# Designing a minibinder against a DUF551 domain-containing protein

The target is a DUF551 domain-containing protein, and the sequence used here may represent just one domain of it.

Target sequence: MNLVIELEGGGAIIGRFDESNGFEVLMHDVDVWEAGQEGDREHWVRETATYGVDVKQRDCTFPASNVQSWMPLGQVEKLS

Starting binder, 73 residues: MSELERRILEVLSEPKVDPFHLLSLLQKIIEERAKEKGISEEKVEEIAEEIVNVLRENPQDKERIISVMLRLA

Computed backbone of the complex, before any changes:
Amino acid sequence: MNLVIELEGGGAIIGRFDESNGFEVLMHDVDVWEAGQEGDREHWVRETATYGVDVKQRDCTFPASNVQSWMPLGQVEKLS
Amino acid sequence: MSELERRILEVLSEPKVDPFHLLSLLQKIIEERAKEKGISEEKVEEIAEEIVNVLRENPQDKERIISVMLRLA
């Protein structure tokens, strides 16, 4: 399933959830919003829900403790 | 009780429960049950959504998570 991950510091990751060991989360085929990146992150999330993930990285790991919030990409409101 | 179910109970006994760890284990149970019982993709999606909603709402709600696990077993 595809997840939207919002990280501490303002970064975000959207892609396919694989697994977690309780410390790190592994995802695949992800697009990444860098912390401090200019623009409208909410619009980017909705674009991704509408058009699909624009894959920038095949594999991505991050500490579970860095996650501020998460939701399934399928629950994101698509662009009108 | 399967090994995956035992692992879920161990994770739930920890003082800090990681929702992604639980999601990982519960998804494996769904995949096993779908293969065993020929459950449709629509039904699998419904169950996965319920799991996600439970974990996002309160990953510390052990009774609710155990209830989901037992329905999958």

The site is built mainly from strands. These present a hydrophobic patch made of target Leu3, Ile5, Phe17, Val25 and Trp70, joined by Val67 from a loop. The patch is bordered by a polar stretch running from target Asp18 to Gly22, and by target Met1, Pro72 and Gln75.

The starting binder meets this surface chiefly with its second and third helices. All structures and outcomes here are computed rather than measured, with each effect judged from a predicted interface. Each round makes substitutions in the reference, the best design so far, and is compared with it.

## Round 1

Is Phe20Asn+Arg56Val predicted to weaken or strengthen binding to the target?

Result: It is predicted to weaken binding greatly, and the starting design remains the reference.

Binder Phe20, in the second helix, nestles among target Ile5, Phe17, Val25, Val67 and Trp70. Binder Arg56, in the third, hydrogen-bonds to the backbone of target Trp70 and lies against Trp70 and Met71. A small polar asparagine probably suits the patch poorly, and a valine side chain cannot form that hydrogen bond. The variant cannot be placed reliably on the target, and either loss could be responsible.

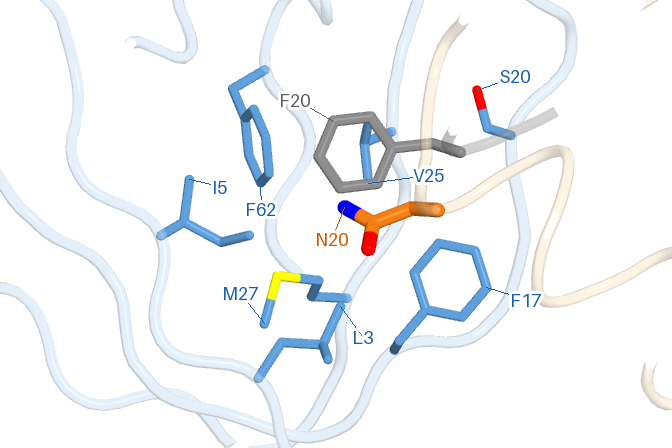
Phe20Asn, with the variant laid onto the earlier pose, showing the old side chain in gray, the new in orange and target residues including Ile5, Phe17 and Val25 in blue. Throughout, dashed lines are the polar contacts of just the one model drawn; the text counts only contacts that most of the models share.

## Round 2

Would Pro19Ile+Leu55Lys hurt how this binder sticks to the target?

Result: Yes, it is predicted to hurt badly, so neither substitution is kept.

Binder Pro19 only grazes target Trp70, while binder Leu55 rests against it. With both replaced, no dependable binding arrangement emerges. Lysine may bring a poorly solvated charge to a nonpolar contact, and removing proline may alter the start of the second helix.

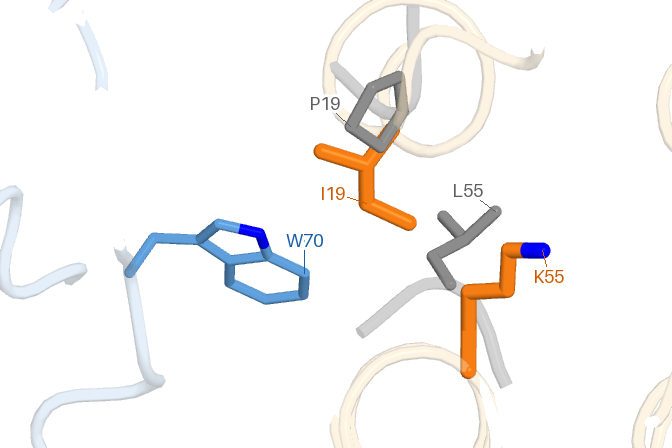
Pro19Ile+Leu55Lys beside target Trp70.

## Round 3

Which better describes the Asp18Leu+Phe20His variant: a stronger binder than the reference, or a weaker one?

Result: A much weaker one, by prediction. The reference stands.

Binder Asp18, in the loop before the second helix, hydrogen-bonds to target Ser20 and touches Gly22. Leucine has no side-chain group for that bond. Histidine keeps a ring at binder position 20, but a smaller, more polar one that plausibly matches the hydrophobic patch less well. The variant's position is too uncertain for new contacts to be read.

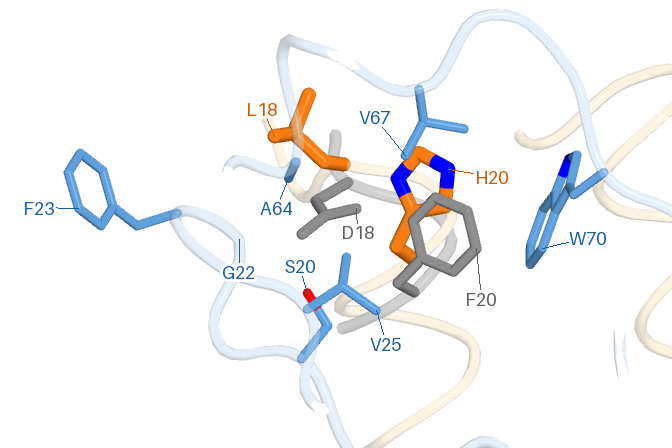
Asp18Leu+Phe20His near target Ser20, Gly22, Val25 and Trp70.

## Round 4

Does Leu23Asp+Glu49Asp sacrifice binding strength?

Result: Yes, a great deal of predicted strength is lost, and the pair is dropped.

Binder Leu23 sits against the rings of target Phe17 and Trp70, whereas binder Glu49 has no consistent partner in this reference. The variant finds no convincing placement. Burying a carboxylate against aromatic rings is costly, which makes Leu23Asp the likelier cause, although aspartate could also destabilize either helix.

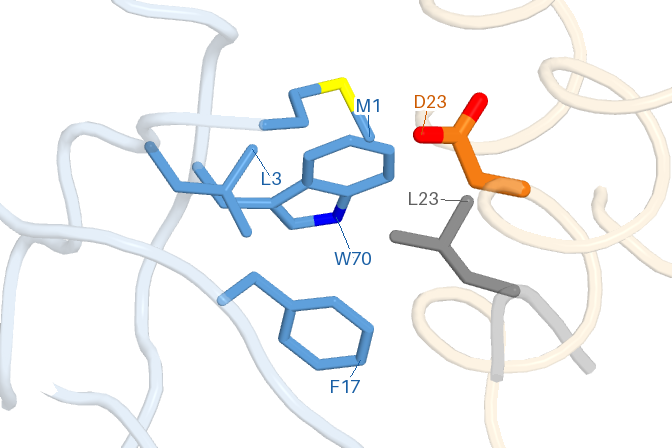
Leu23Asp with target Met1, Leu3, Phe17 and Trp70.

## Round 5

Up, down or flat: how does Asp18Glu+Glu45Asp affect predicted binding?

Result: Up, by a large margin. This variant becomes the reference.

Binder Glu18 still touches target Gly22 but gives up the hydrogen bond to Ser20. Binder position 45, in the third helix, has no lasting contact before or after. The gains appear elsewhere: binder Ser24 and Gln27 hydrogen-bond to the backbones of target Ser20 and Asp18, respectively, and binder Glu49 meets target Pro72. Both substitutions preserve charge, so altered side-chain length may let the helices settle more favorably. Neither can be credited alone.

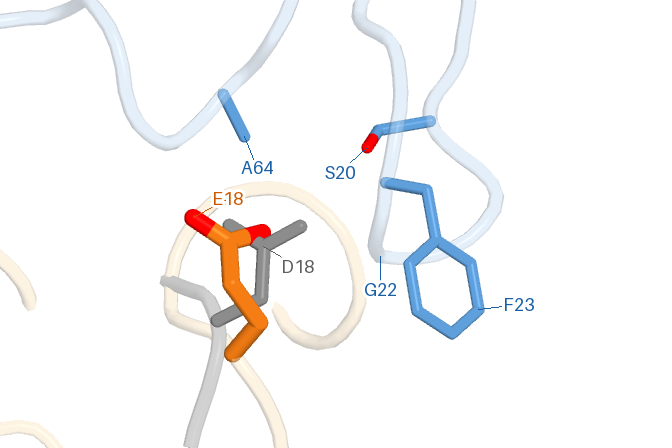
Asp18Glu near target Ser20, Gly22, Phe23 and Ala64.

## Round 6

Does Phe20Ser+His21Asn reduce binding to the target?

Result: Yes, predicted binding falls steeply, and the reference is unchanged.

Serine removes the binder's Phe20 ring from the hydrophobic patch, while asparagine replaces a histidine lying against target Asn21 and Gly22. No trustworthy arrangement results. As in rounds 1 and 3, a polar residue at position 20 accompanies a large loss, suggesting that the patch needs nonpolar bulk.

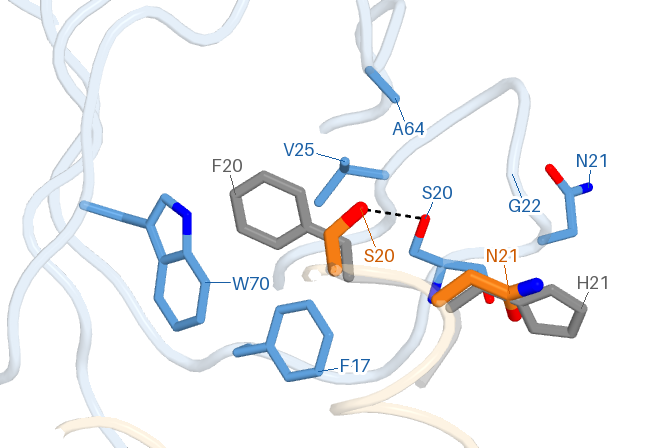
Phe20Ser+His21Asn with target Phe17, Asn21, Gly22, Val25 and Trp70.

## Round 7

Does Glu18Ser+His21Ser weaken or strengthen binding?

Result: Neither; predicted binding is about steady. The pair is not carried forward.

Binder Ser18 keeps the contact with target Gly22 and adds a hydrogen bond to its backbone. Binder Ser21 only brushes target Ser20, Asn21 and Gly22, but binder Val17 now reaches Gly22 and Phe23. These gains may offset the lost histidine packing, and this polar edge appears to accept small side chains.

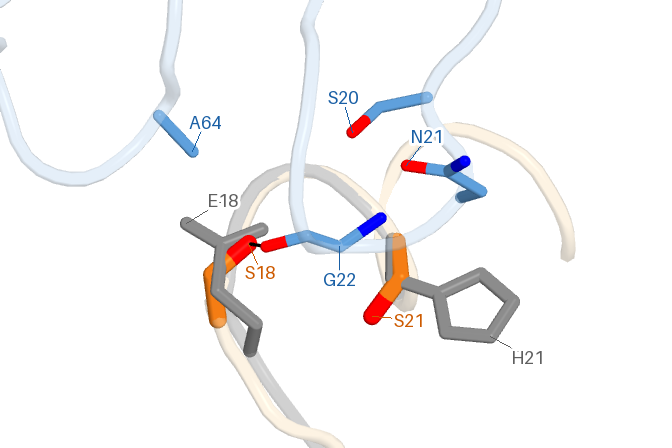
Glu18Ser+His21Ser beside target Ser20, Asn21 and Gly22.

## Round 8

Would Glu18Asp+Leu55Glu hurt the binder's hold on the target?

Result: Yes, it is predicted to hurt severely. Both substitutions are discarded.

Binder Asp18 retains the contact with target Gly22 and adds Ala64. Binder Glu55 scarcely reaches target Trp70, and binder Leu23 loses its contact with that ring too. Together with round 2, this suggests that charge of either sign is unwelcome at position 55. However, Glu18Asp reverses part of round 5 and may share the blame.

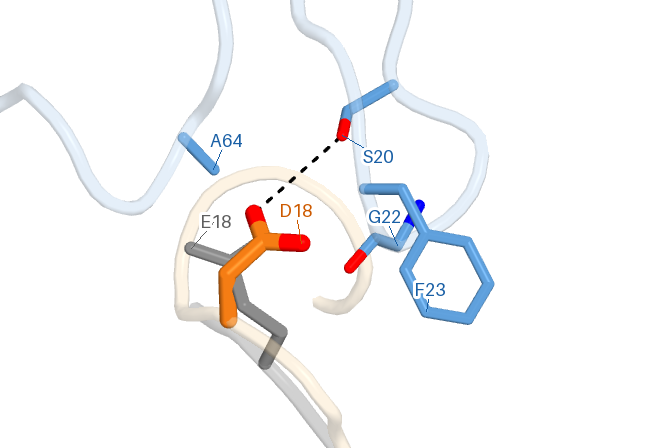
Glu18Asp near target Ser20, Gly22 and Ala64.

## Round 9

Is the Leu9Arg+Phe20Leu variant a stronger binder than the reference, or a weaker one?

Result: It is modelled as far weaker and is set aside.

Binder position 9, in the first helix, makes no regular target contact with either side chain. Binder Leu20 still meets target Phe17, Val25, Val67 and Trp70, but misses Ile5. Binder Gln27 loses its backbone hydrogen bond, and Glu49 leaves target Pro72. A hydrogen bond from binder Glu18 to target Ser20 and a salt bridge from binder Lys28 to target Glu19 do not compensate. Hydrophobicity alone may be insufficient at position 20, with phenylalanine's reach and flat shape also mattering.

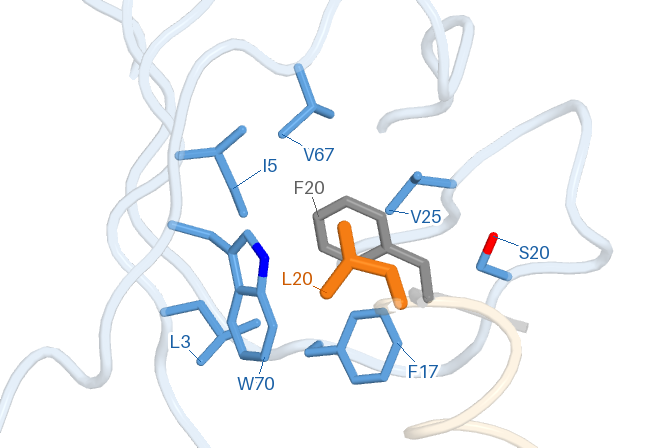
Phe20Leu among target Ile5, Phe17, Val25, Val67 and Trp70.

## Round 10

Does His21Lys+Ala48Leu sacrifice binding strength?

Result: No, predicted strength improves. Both join Asp18Glu+Glu45Asp in the new reference.

Binder Lys21 lies against target Asn21 and Gly22, as histidine does. In the third helix, Ala48 hardly reaches target Met1, whereas the larger Leu48 makes a real packing contact. Added nonpolar contact with methionine is a plausible source of the gain, though the substitutions are not tested separately. The improvement comes despite binder Phe20 losing touch with target Phe17.

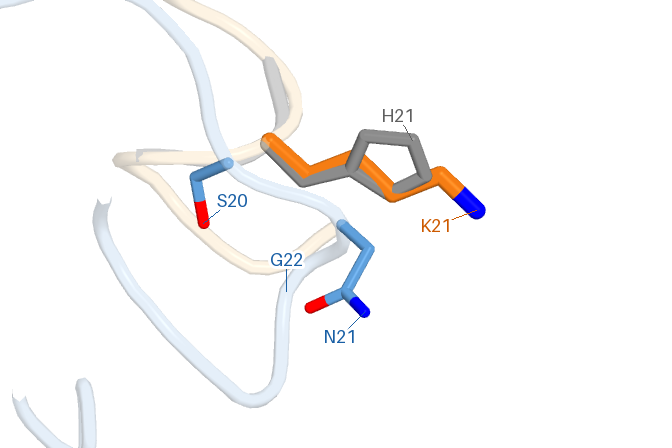
His21Lys beside target Ser20, Asn21 and Gly22.

## Round 11

Up, down or flat: where does Leu9Arg+Ile65Met take predicted binding?

Result: Flat, so the reference stays.

These positions, in the binder's first and fourth helices, have no persistent target contact before or after. Since Leu9Arg is tolerated here, Phe20Leu becomes the more probable cause of the loss in round 9.

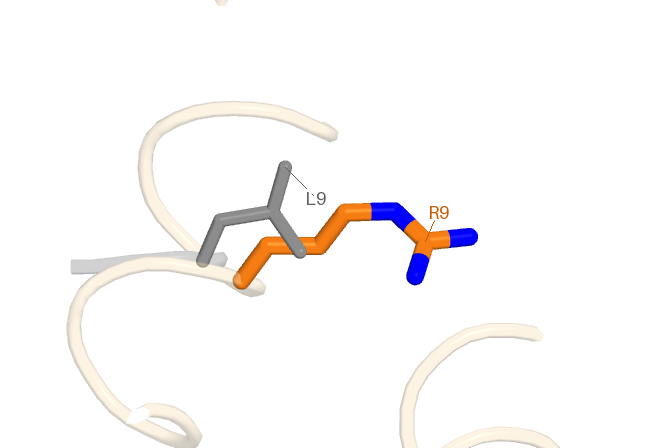
Leu9Arg, with no target residue close enough to draw.

## Round 12

Does Asn58Asp+Gln60Asn reduce binding to the target?

Result: No, binding is expected to hold. The reference is retained.

Both positions lie in the loop after the binder's third helix, and neither engages the target in either design. Modest polar changes there, even with an added negative charge, seem to matter little.

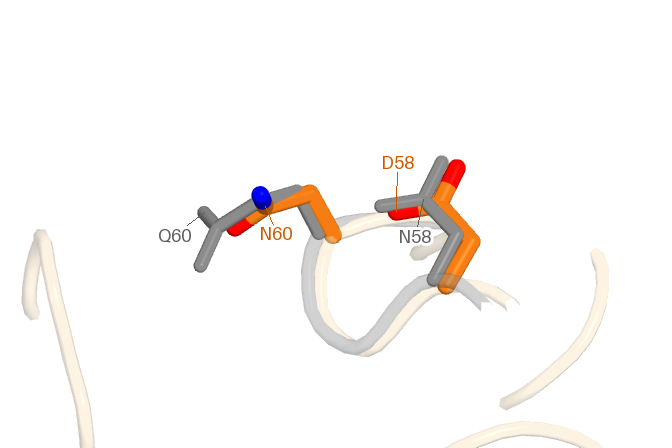
Asn58Asp+Gln60Asn, with no target residue within drawing range.

## Round 13

Does Glu14Gln+Ser67Glu weaken or strengthen binding?

Result: Neither; computed binding is roughly level, and the pair is not adopted.

A negative charge disappears from binder loop position 14 and another appears in the fourth helix. Neither site has a stable partner on the target, which probably explains the indifference.

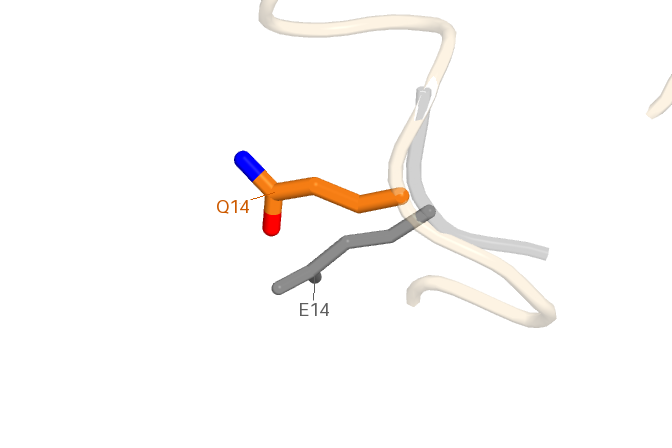
Glu14Gln, with no target residue near enough to show.

## Round 14

Would Met1Ser+Ser67Glu hurt how the binder sticks?

Result: No, the prediction shows no real effect. The reference carries on.

The binder's own first residue makes no sustained target contact as methionine or serine. Binder Glu67 again finds no partner, consistent with a tolerant position outside the interface.

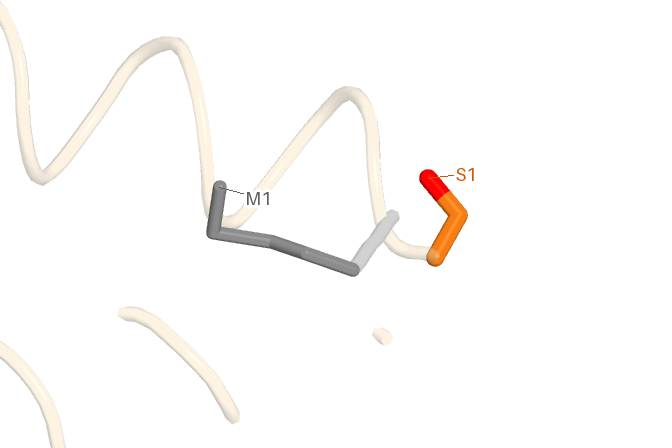
Met1Ser, with the old binder laid onto the new pose and no target residue close enough to draw.

## Round 15

Which better describes Glu5Met+Ile29Val: stronger than the reference, or weaker?

Result: Neither; it is predicted to bind about equally and is not kept.

Binder positions 5 and 29 have no consistent target contact with the old or new side chains. Position 29 belongs to the second helix, so even a helix central to the interface can apparently accept trimming away from its contacts.

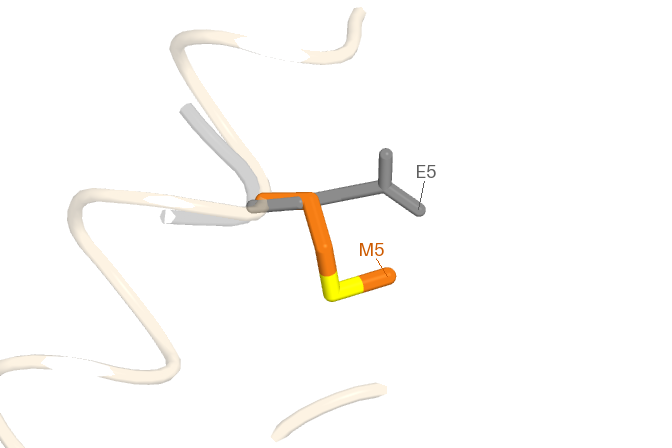
Glu5Met, with no target residue in drawing range.

## Round 16

Does Leu23Glu+Leu55Met sacrifice binding strength?

Result: Yes, predicted strength drops, and the reference stands.

Binder Glu23 keeps contact with target Phe17 and picks up Met1, but leaves Trp70. Binder Met55 still rests on Trp70, and binder Asp45 gains a contact with target Met1. As in round 4, an acid beside the aromatic rings is the likely liability, although a cost from methionine cannot be excluded.

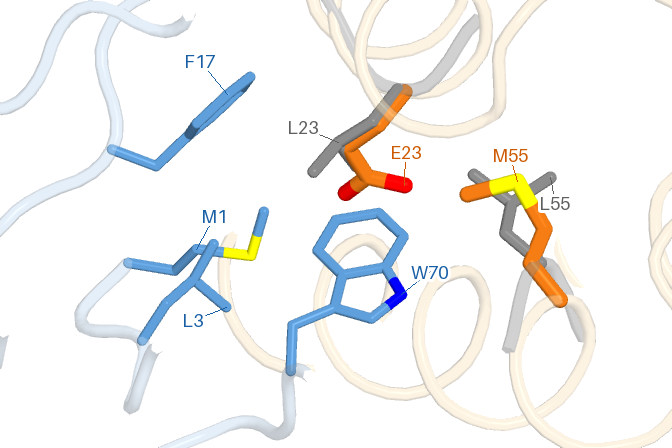
Leu23Glu+Leu55Met with target Met1, Leu3, Phe17 and Trp70.

## Round 17

Up, down or flat: how does Lys21Tyr+Leu23Ile affect predicted binding?

Result: Down, sharply. Neither substitution is kept.

The local contacts do not explain this. Binder Tyr21 retains target Asn21 and Gly22 and adds Ser20, while binder Ile23 still meets target Phe17 and Trp70. Elsewhere, binder Glu18 and Phe20 gain contacts, but binder Ser24 loses its packing against target Phe17 and Ser20, and binder Leu55 parts from target Trp70. The bulky tyrosine or the beta-branched isoleucine may shift how the helices sit.

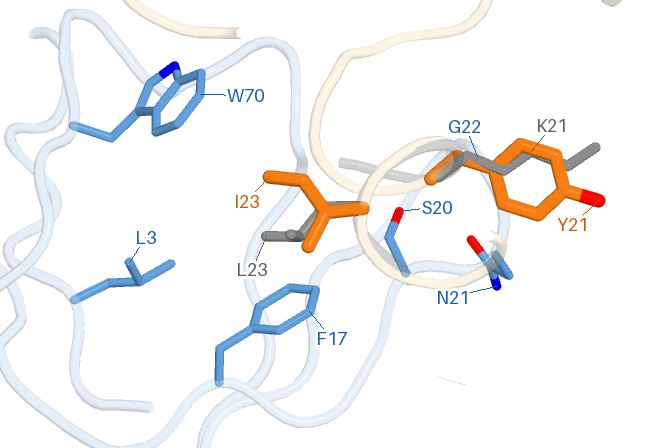
Lys21Tyr+Leu23Ile near target Phe17, Ser20, Asn21, Gly22 and Trp70.

## The resulting design

The best design is the reference from round 10, carrying Asp18Glu+His21Lys+Glu45Asp+Ala48Leu. It is predicted to bind far better than the starting binder, and its interface is modelled with confidence.

Final sequence: MSELERRILEVLSEPKVEPFKLLSLLQKIIEERAKEKGISEEKVDEILEEIVNVLRENPQDKERIISVMLRLA

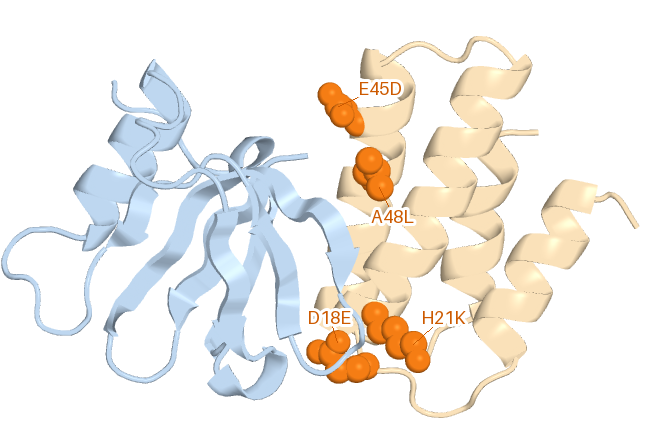
The whole final complex, with the target in pale blue, the binder in pale orange and the side chains that differ from the start as orange spheres.

## What this target wants from a binder

The predictions favor a closely fitted hydrophobic center. Binder position 20 does best as phenylalanine, reaching target Ile5, Val25, Val67 and Trp70. Leucine suits binder position 23, against target Phe17 and Trp70, and position 55, against Trp70. Binder Val52 and Leu48 extend this surface to target Met1, where a larger nonpolar residue at position 48 appears useful.

Around that center, the favored design uses polar side chains. Binder Ser24, Gln27 and Arg56 hydrogen-bond to the target backbone, and binder Asn53 to target Gln75, though only Arg56 among these is ever varied. Binder Glu18 with Asp45 is favored over the starting pair, and Lys21 fits the polar edge. Positions 18 and 21 also tolerate serine together.

Because substitutions come in pairs, advice on single positions is an inference. The predictions argue against smaller or polar residues at binder position 20, acids at 23, charge at 55, and tyrosine at 21 combined with isoleucine at 23. Changes confined to positions outside the interface offer little predicted gain.